User: The target is an AcrR family transcriptional regulator from Prauserella.

Target sequence: MGGHRQGIVTAAREIAVEQGMAALSVRAVAARAGVGASTLRYYFPTQRDLYDVVTDAVFDSRLGDLRIHDTRIPAVDRLVECLRQFVTPADGLEQWAATVAAVAGPDSTPDRRALWASAVRRAHERVTAWLEVLAAEGALRDGDPVRHARLLVLGIDGGSLWLLTSEASDLEQEIDEILRDLAATVLR

Starting minibinder: SEAEEIYERARKALLEVMKKRDIEDEELLSWISEFLGYMMLVEQGMISPRQVKELRELAEELEAAI

Folding the sequences together gives this model.
């Protein structure tokens, strides 16, 4: 029975949609939720705690499992098409680089770093789930799917950096080759 | 920017759906959670071209639900 906690989360999310994240405050959320400030602080001691629960959104909600379960298709082909969903297309590499600069550069903020970290965590969880499917079929190399998935997530970001300065005439083909190379490191 | 225009389109549609649906509606809660993820990315200047397309799809779903 988490009625107070859920009501507070709902109220905070409503305020964020209506007025933006800057409008989130203990006072505003408590008033909307119909609770006292002390009750709110019991569940969310800091403004950061409210901010974090509101931003705990699913960044990969539009990504699909595609054919990951279809054993009639080779495991490498299934894994590559799923991983491709995380790769910036060739015409988006400069925007990807701008995002990296926003996170890693001198104007970065704790909020930007938290968003990046959340995206990495979600990607890692999703890739782990795909590798667990392949492990159940006997297609995954020995070892922990969580650690294999970390390698793939790291490799996709490294691949994007590689592609940013690539001289290849067909970047879309190079993306496919990189993903196949990465998949090969974790498949039997 | 295009991302900000689509974001505002989605926000307006979401507010209209919120007027008509029970806040305990699971589909509405899912839309709110997804929208807030995109809002953060737009506000921080970190939204990718893929995510702009996904936000446009969300806006279309919300508009159809009004």

Expert: All structures and effects here are computed predictions, not measurements.

User: Would mutating the binder's I to F at position 23, E to H at 34, F to Q at 35 and E to L at 54 tighten or loosen its grip?

Expert: Loosen it sharply, by prediction. Originally, loop residue I23 touches target T10 and E14, F35 meets target V17, and E34 and E54 engage target R62. Losing both acids may hurt, but no reliable pose emerges to show it.

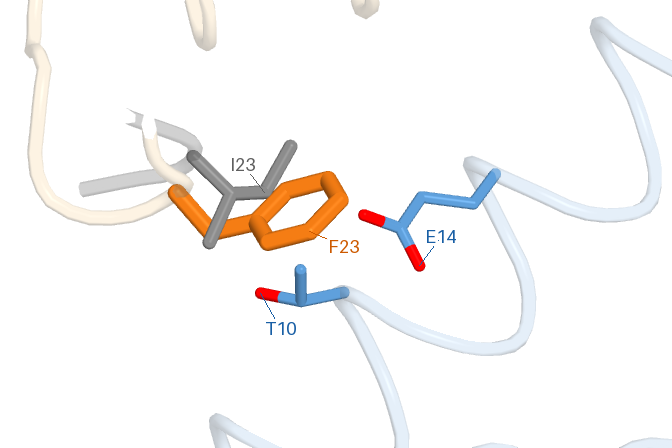
I to F at 23, overlaid on the reference pose near target T10 and E14, with old side chains gray, new ones orange and target residues blue. Here and below, any dashes link polar atoms that lie close in one sampled model; only those that persist from model to model count as bonds in the text.

User: How do G to A at 37, G to P at 45, E to H at 54 and E to R at 57 alter recognition?

Expert: Predicted recognition worsens. The binder shifts, A37 only grazes target V58, and the other three make no lasting contact. Removing helix 3's acids near target R62 may contribute.

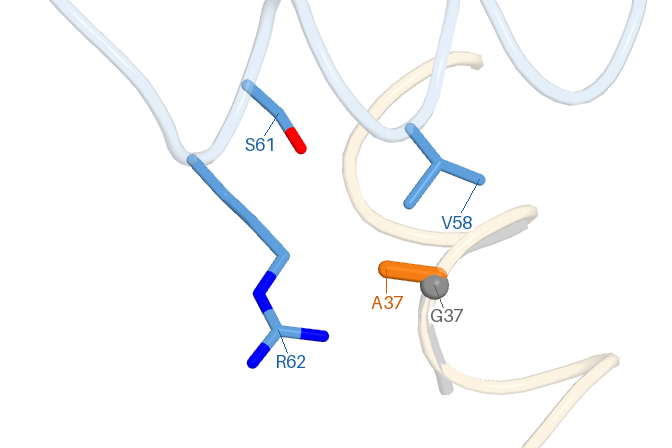
G to A at 37, with the old binder overlaid on the new pose, near target V58, S61 and R62.

User: Is a candidate with F to N at 35, L to F at 36, R to Q at 50 and E to R at 61 tighter or looser?

Expert: Far looser in the prediction. The reference's L36, on helix 2, nestles against target R13, A16, V17 and V54, while its E61 pairs with target R62. Reversing that charge could hurt, but the candidate's placement is too uncertain to tell.

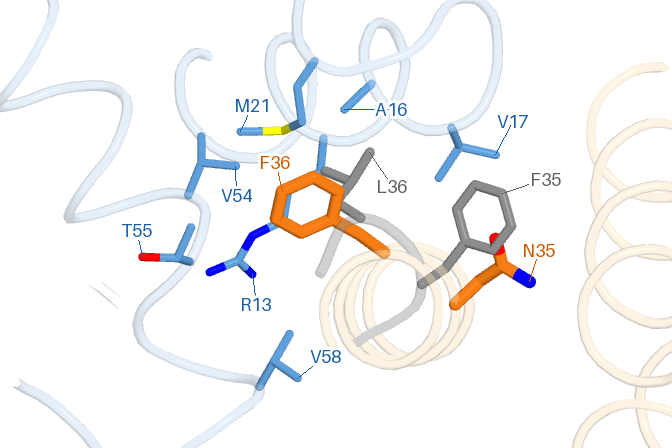
L to F at 36 and F to N at 35, near target A16, V17 and V54.

User: Do L to F at 15, I to K at 23, E to I at 34 and R to N at 50 weaken or strengthen association?

Expert: They are predicted to weaken it greatly. Helix 1's L15 originally covers target V17 and E18, and isoleucine cannot reproduce E34's polar bonds to target S61 and R62. Without a dependable pose, the cause stays open.

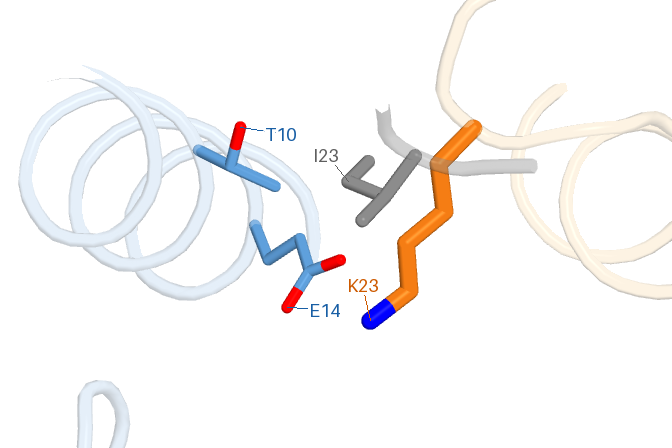
I to K at 23, near target T10 and E14.

User: Which way does binding move with E to W at 34, F to V at 35, M to H at 40 and I to S at 47?

Expert: Steeply downward, as modelled. The binder shifts: W34 touches target R62 without the salt bridge, V35 loses target V17, and position 40 trades target M21, Y51, T55 and L115 for T99. Lost hydrophobic packing is a plausible cause.

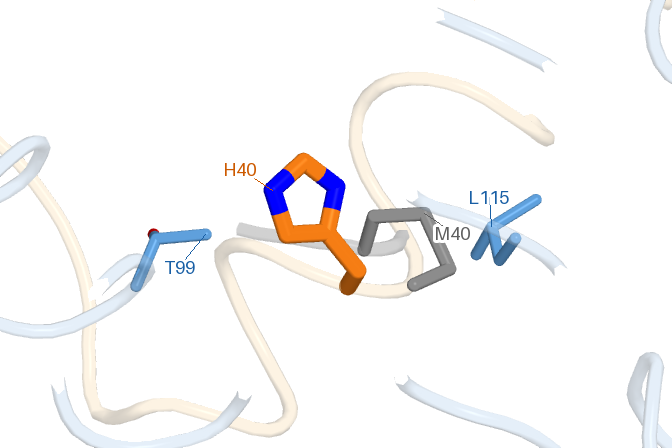
M to H at 40, with the old binder overlaid on the new pose, near target T99 and L115.

User: Is L to Y at 36 likely to gain or lose affinity?

Expert: It is expected to lose a great deal. No trustworthy pose forms, but the largely nonpolar patch around target A16, V17 and V54 may accommodate tyrosine's polar tip poorly.

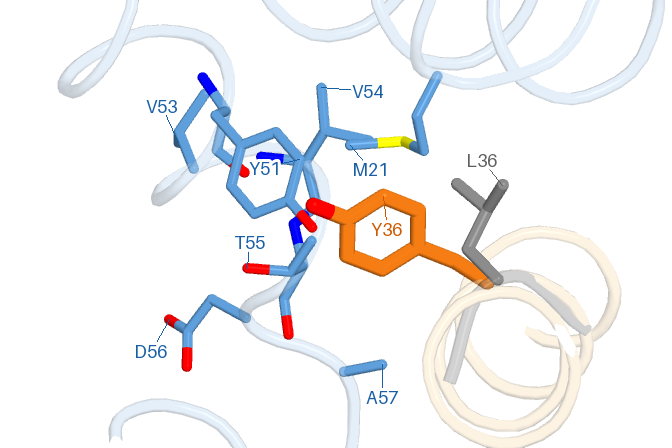
L to Y at 36, overlaid on the reference pose near target M21, V54 and A57.

User: Would R to I at 11, I to W at 32, Y to L at 38 and L to Q at 58 tighten the grip?

Expert: They would loosen the modelled grip considerably. Isoleucine cannot make R11's hydrogen bonds to the backbone of target V17 and E18, and tryptophan adds bulk where I32 meets target R13. The pose is too uncertain to blame either.

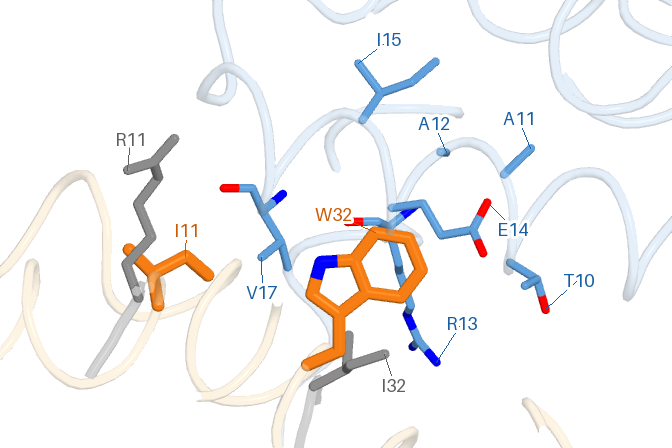
I to W at 32 and R to I at 11, overlaid on the reference pose near target R13 and V17.

User: How does recognition respond to L to E at 15, E to M at 34, L to M at 36 and E to R at 54?

Expert: It worsens greatly in the prediction, leaving no credible pose. Binder E15 and R54 could face like charges at target E18 and R62, respectively.

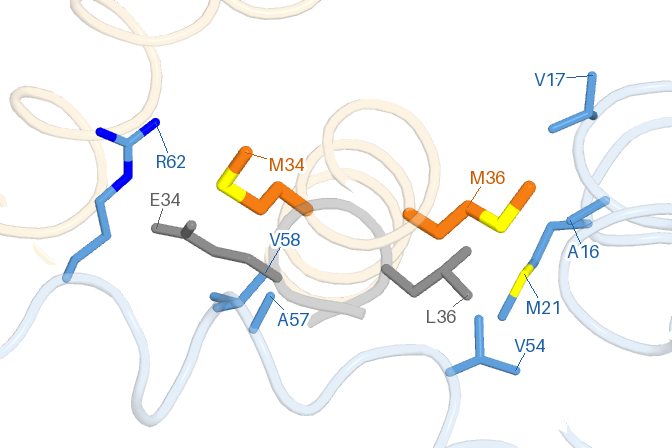
L to M at 36 and E to M at 34, near target V17, V54 and R62.

User: Is S to I at 33 tighter or looser than the reference?

Expert: Predicted to be much looser. On helix 2, S33 only skims target A57 and V58. Isoleucine presses against A57 and the binder shifts, breaking M18's contact with target V17. The branched side chain probably props the helix away.

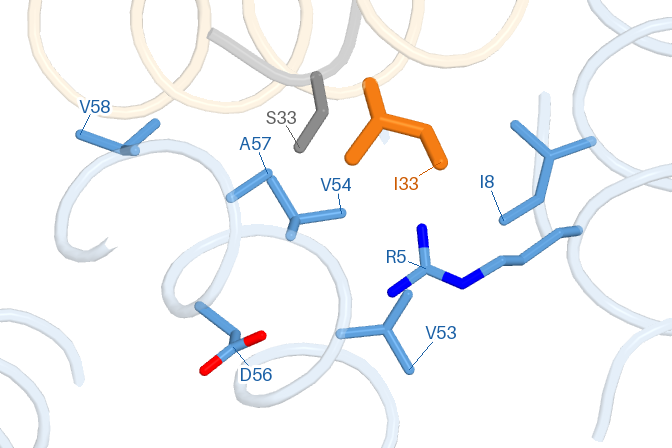
S to I at 33, near target V54, A57 and V58.

User: Does S to G at 33 weaken or strengthen association?

Expert: It strengthens the predicted association greatly and becomes the reference. G33 itself hardly touches the target, but binder E34 gains a backbone hydrogen bond to target S61, and binder M39 reaches target A16 and G20. Removing the side chain probably lets helix 2 settle closer, although some contacts elsewhere lapse.

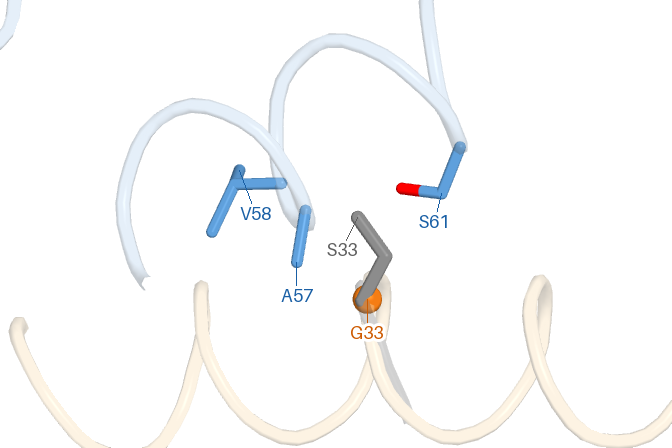
S to G at 33, with the old binder overlaid on the new pose, near target A57, V58 and S61.

User: Where does binding go with L to M at 15, E to R at 34, L to F at 36 and E to M at 43?

Expert: Far downward, by prediction, with no convincing pose. Methionine cannot keep the hydrogen bond from helix 2's E43 to the backbone of target M21, though any of these mutations could matter.

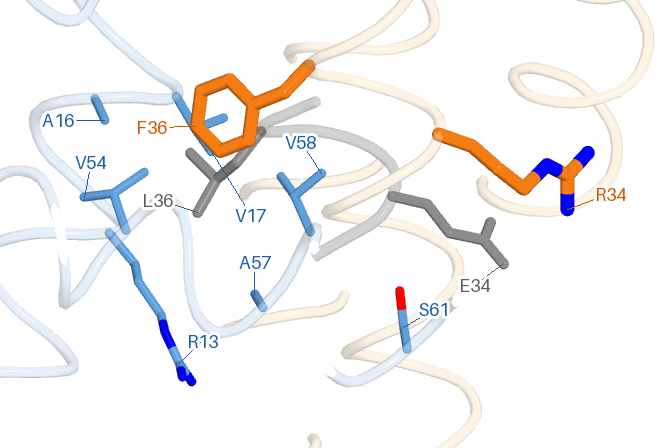
L to F at 36 and E to R at 34, near target V17, V54 and S61.

User: Should E to Q at 43 gain or lose affinity?

Expert: A large loss is expected. Despite its similar size, glutamine keeps neither the hydrogen bond nor the packing with target M21. The charged carboxylate is probably the better partner for that backbone.

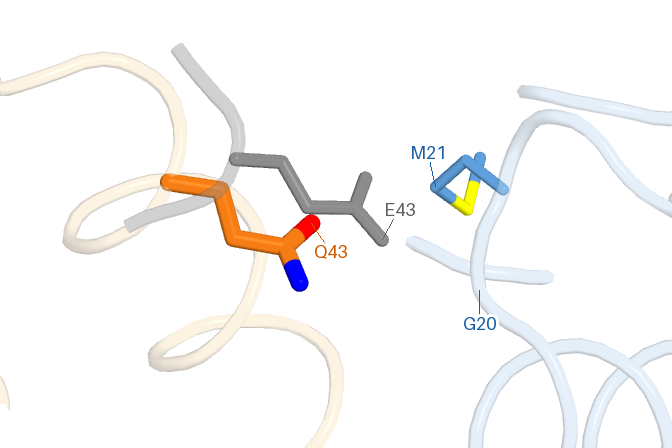
E to Q at 43, near target G20 and M21.

User: What happens to the grip with L to F at 15, I to L at 23, E to D at 43 and Q to I at 44?

Expert: The modelled grip loosens greatly. F15 loses target V17, while I44 retains its backbone bond to target R112. D43 keeps the charge but scarcely reaches target M21, suggesting that length matters too, although this mutation is not isolated.

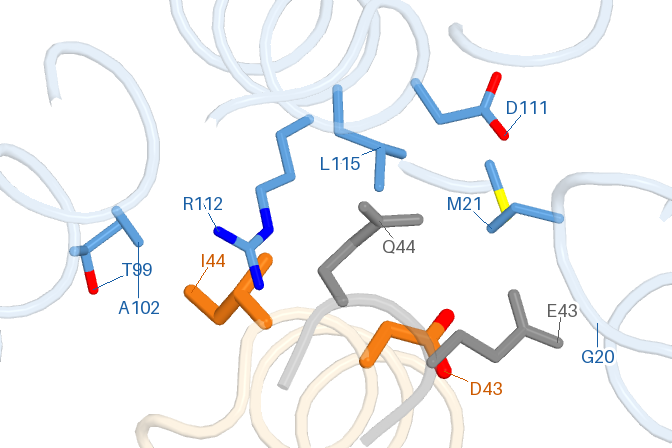
Q to I at 44 and E to D at 43, near target M21, T99 and R112.

User: How does Q to V at 44 alter recognition?

Expert: Predicted recognition is essentially unchanged, so the reference keeps Q44. At the end of helix 2, valine still touches target R112 but loses the backbone bond. New contacts from binder M46 to target Q95 and A98 may compensate.

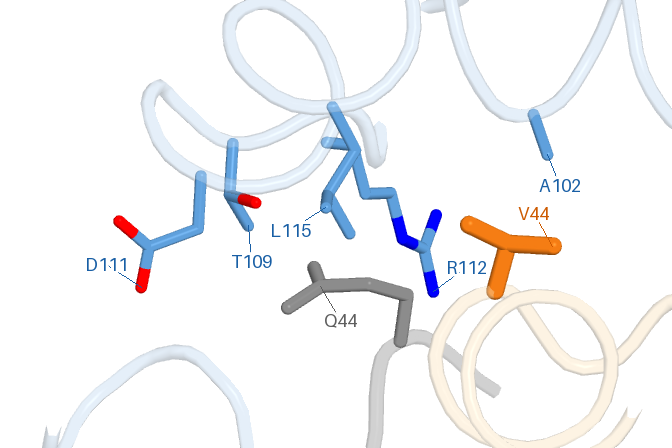
Q to V at 44, near target D111, R112 and L115.

User: Is the candidate with I to A at 23, L to R at 29, L to F at 36 and E to K at 54 tighter or looser?

Expert: Tighter in the prediction, and it becomes the reference. F36 keeps leucine's partners and adds target A57, plausibly filling the patch better without tyrosine's hydroxyl. A23 still touches target T10, K54 brushes target D91, and R29 sits near the like charge of target R13. No mutation earns sole credit, and F36 also appeared in two much poorer candidates.

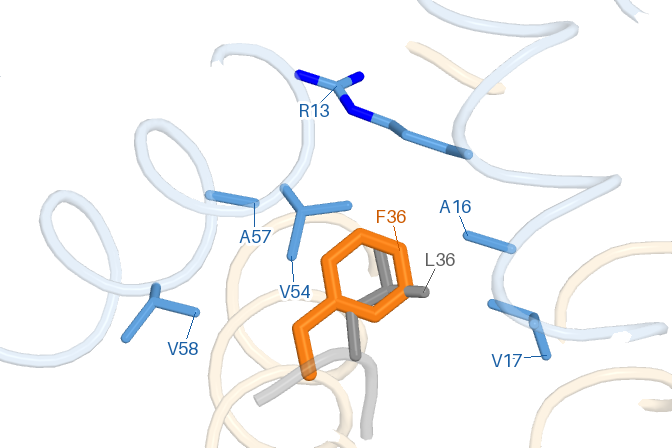
L to F at 36, near target A16, V17, V54 and A57.

User: Does E to R at 8 weaken or strengthen association?

Expert: Neither appreciably, as computed, and the reference stands. This helix 1 position makes no persistent target contact with either charge.

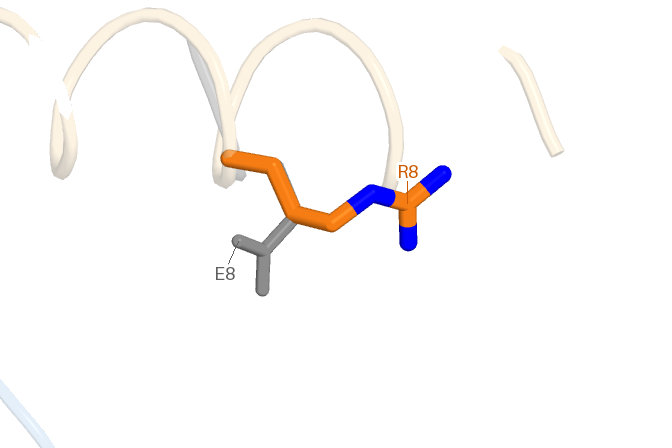
E to R at 8, with no target residue close enough to draw.

User: Which direction does binding take with E to P at 26, S to Q at 30, S to T at 48 and Q to E at 51?

Expert: Upward, by prediction, making this the reference. Helix 2's longer Q30 reaches the backbone of target S61. Loop residue T48 trades a hydrogen bond with target E94 for bonds to Q95, which binder E51 also touches. P26 stays clear of the target. The new polar contacts probably help, though their shares are unknown.

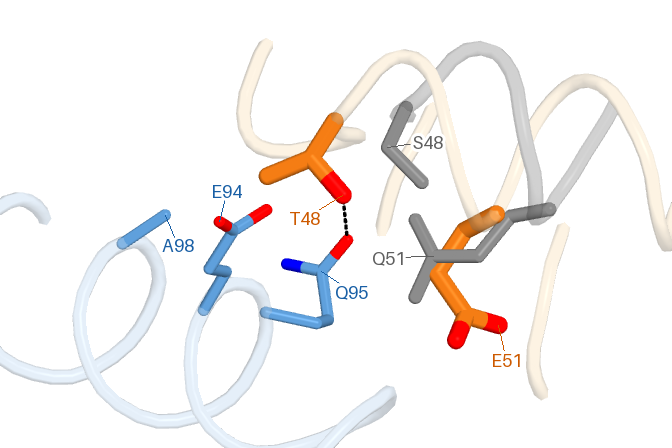
S to T at 48 and Q to E at 51, near target E94, Q95 and A98.

User: Are G to S at 33, F to L at 36, Q to N at 44 and E to Q at 51 likely to gain or lose affinity?

Expert: They are expected to lose it heavily. N44 keeps its contacts and Q51 hydrogen-bonds to target Q95, but L36 gives up target A57, and binder R29 and Q30 lose target D60 and S61. Restoring serine may push helix 2 outward, consistent with the earlier mutations at 33.

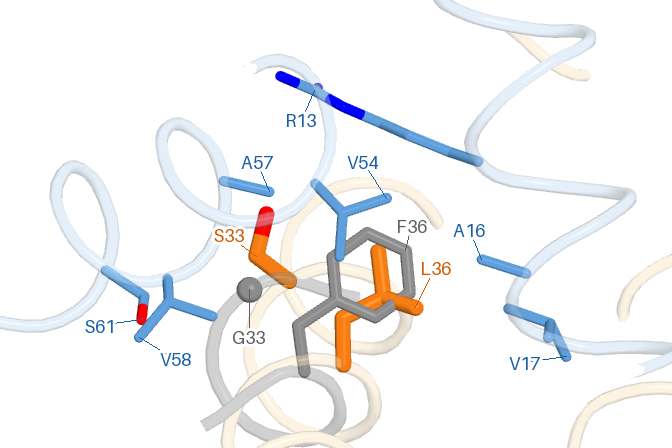
F to L at 36 and G to S at 33, near target V17, A57 and S61.

User: Which design is best overall, and what does this target want?

Expert: The best combines G33 with A23, R29, F36 and K54, then P26, Q30, T48 and E51. It is predicted to bind far better than the start.

Final sequence: SEAEEIYERARKALLEVMKKRDAEDPELRQWIGEFFGYMMLVEQGMITPREVKKLRELAEELEAAI

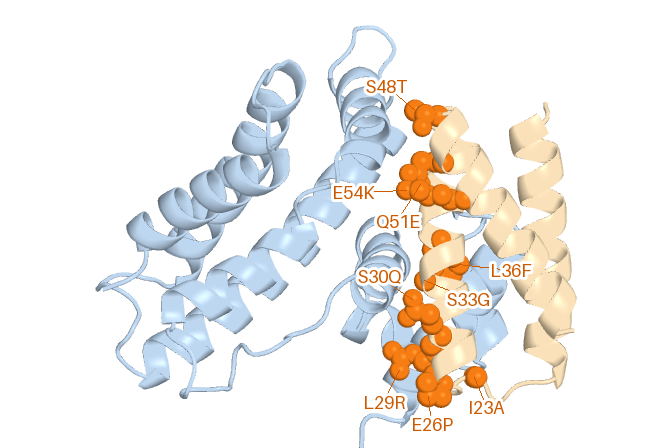
The final complex, with the target pale blue, the binder pale orange and mutated side chains as orange spheres.

The predictions favor a hydrophobic core: binder L14, L15, M18 and F35 around target V17, with F36, M39 and M40 around target V54. Single mutations most clearly support glycine at 33, beside target A57 and V58, and glutamate at 43, against the backbone of target M21.

At the edges, the favored design has polar R29 and Q30 meeting target D60 and S61, and M46, T48 and E51 gathering around target Q95. Positions 8 and 44 tolerate the single mutations tried. The predictions argue against bulk at 33, tyrosine at 36 and neutral glutamine at 43.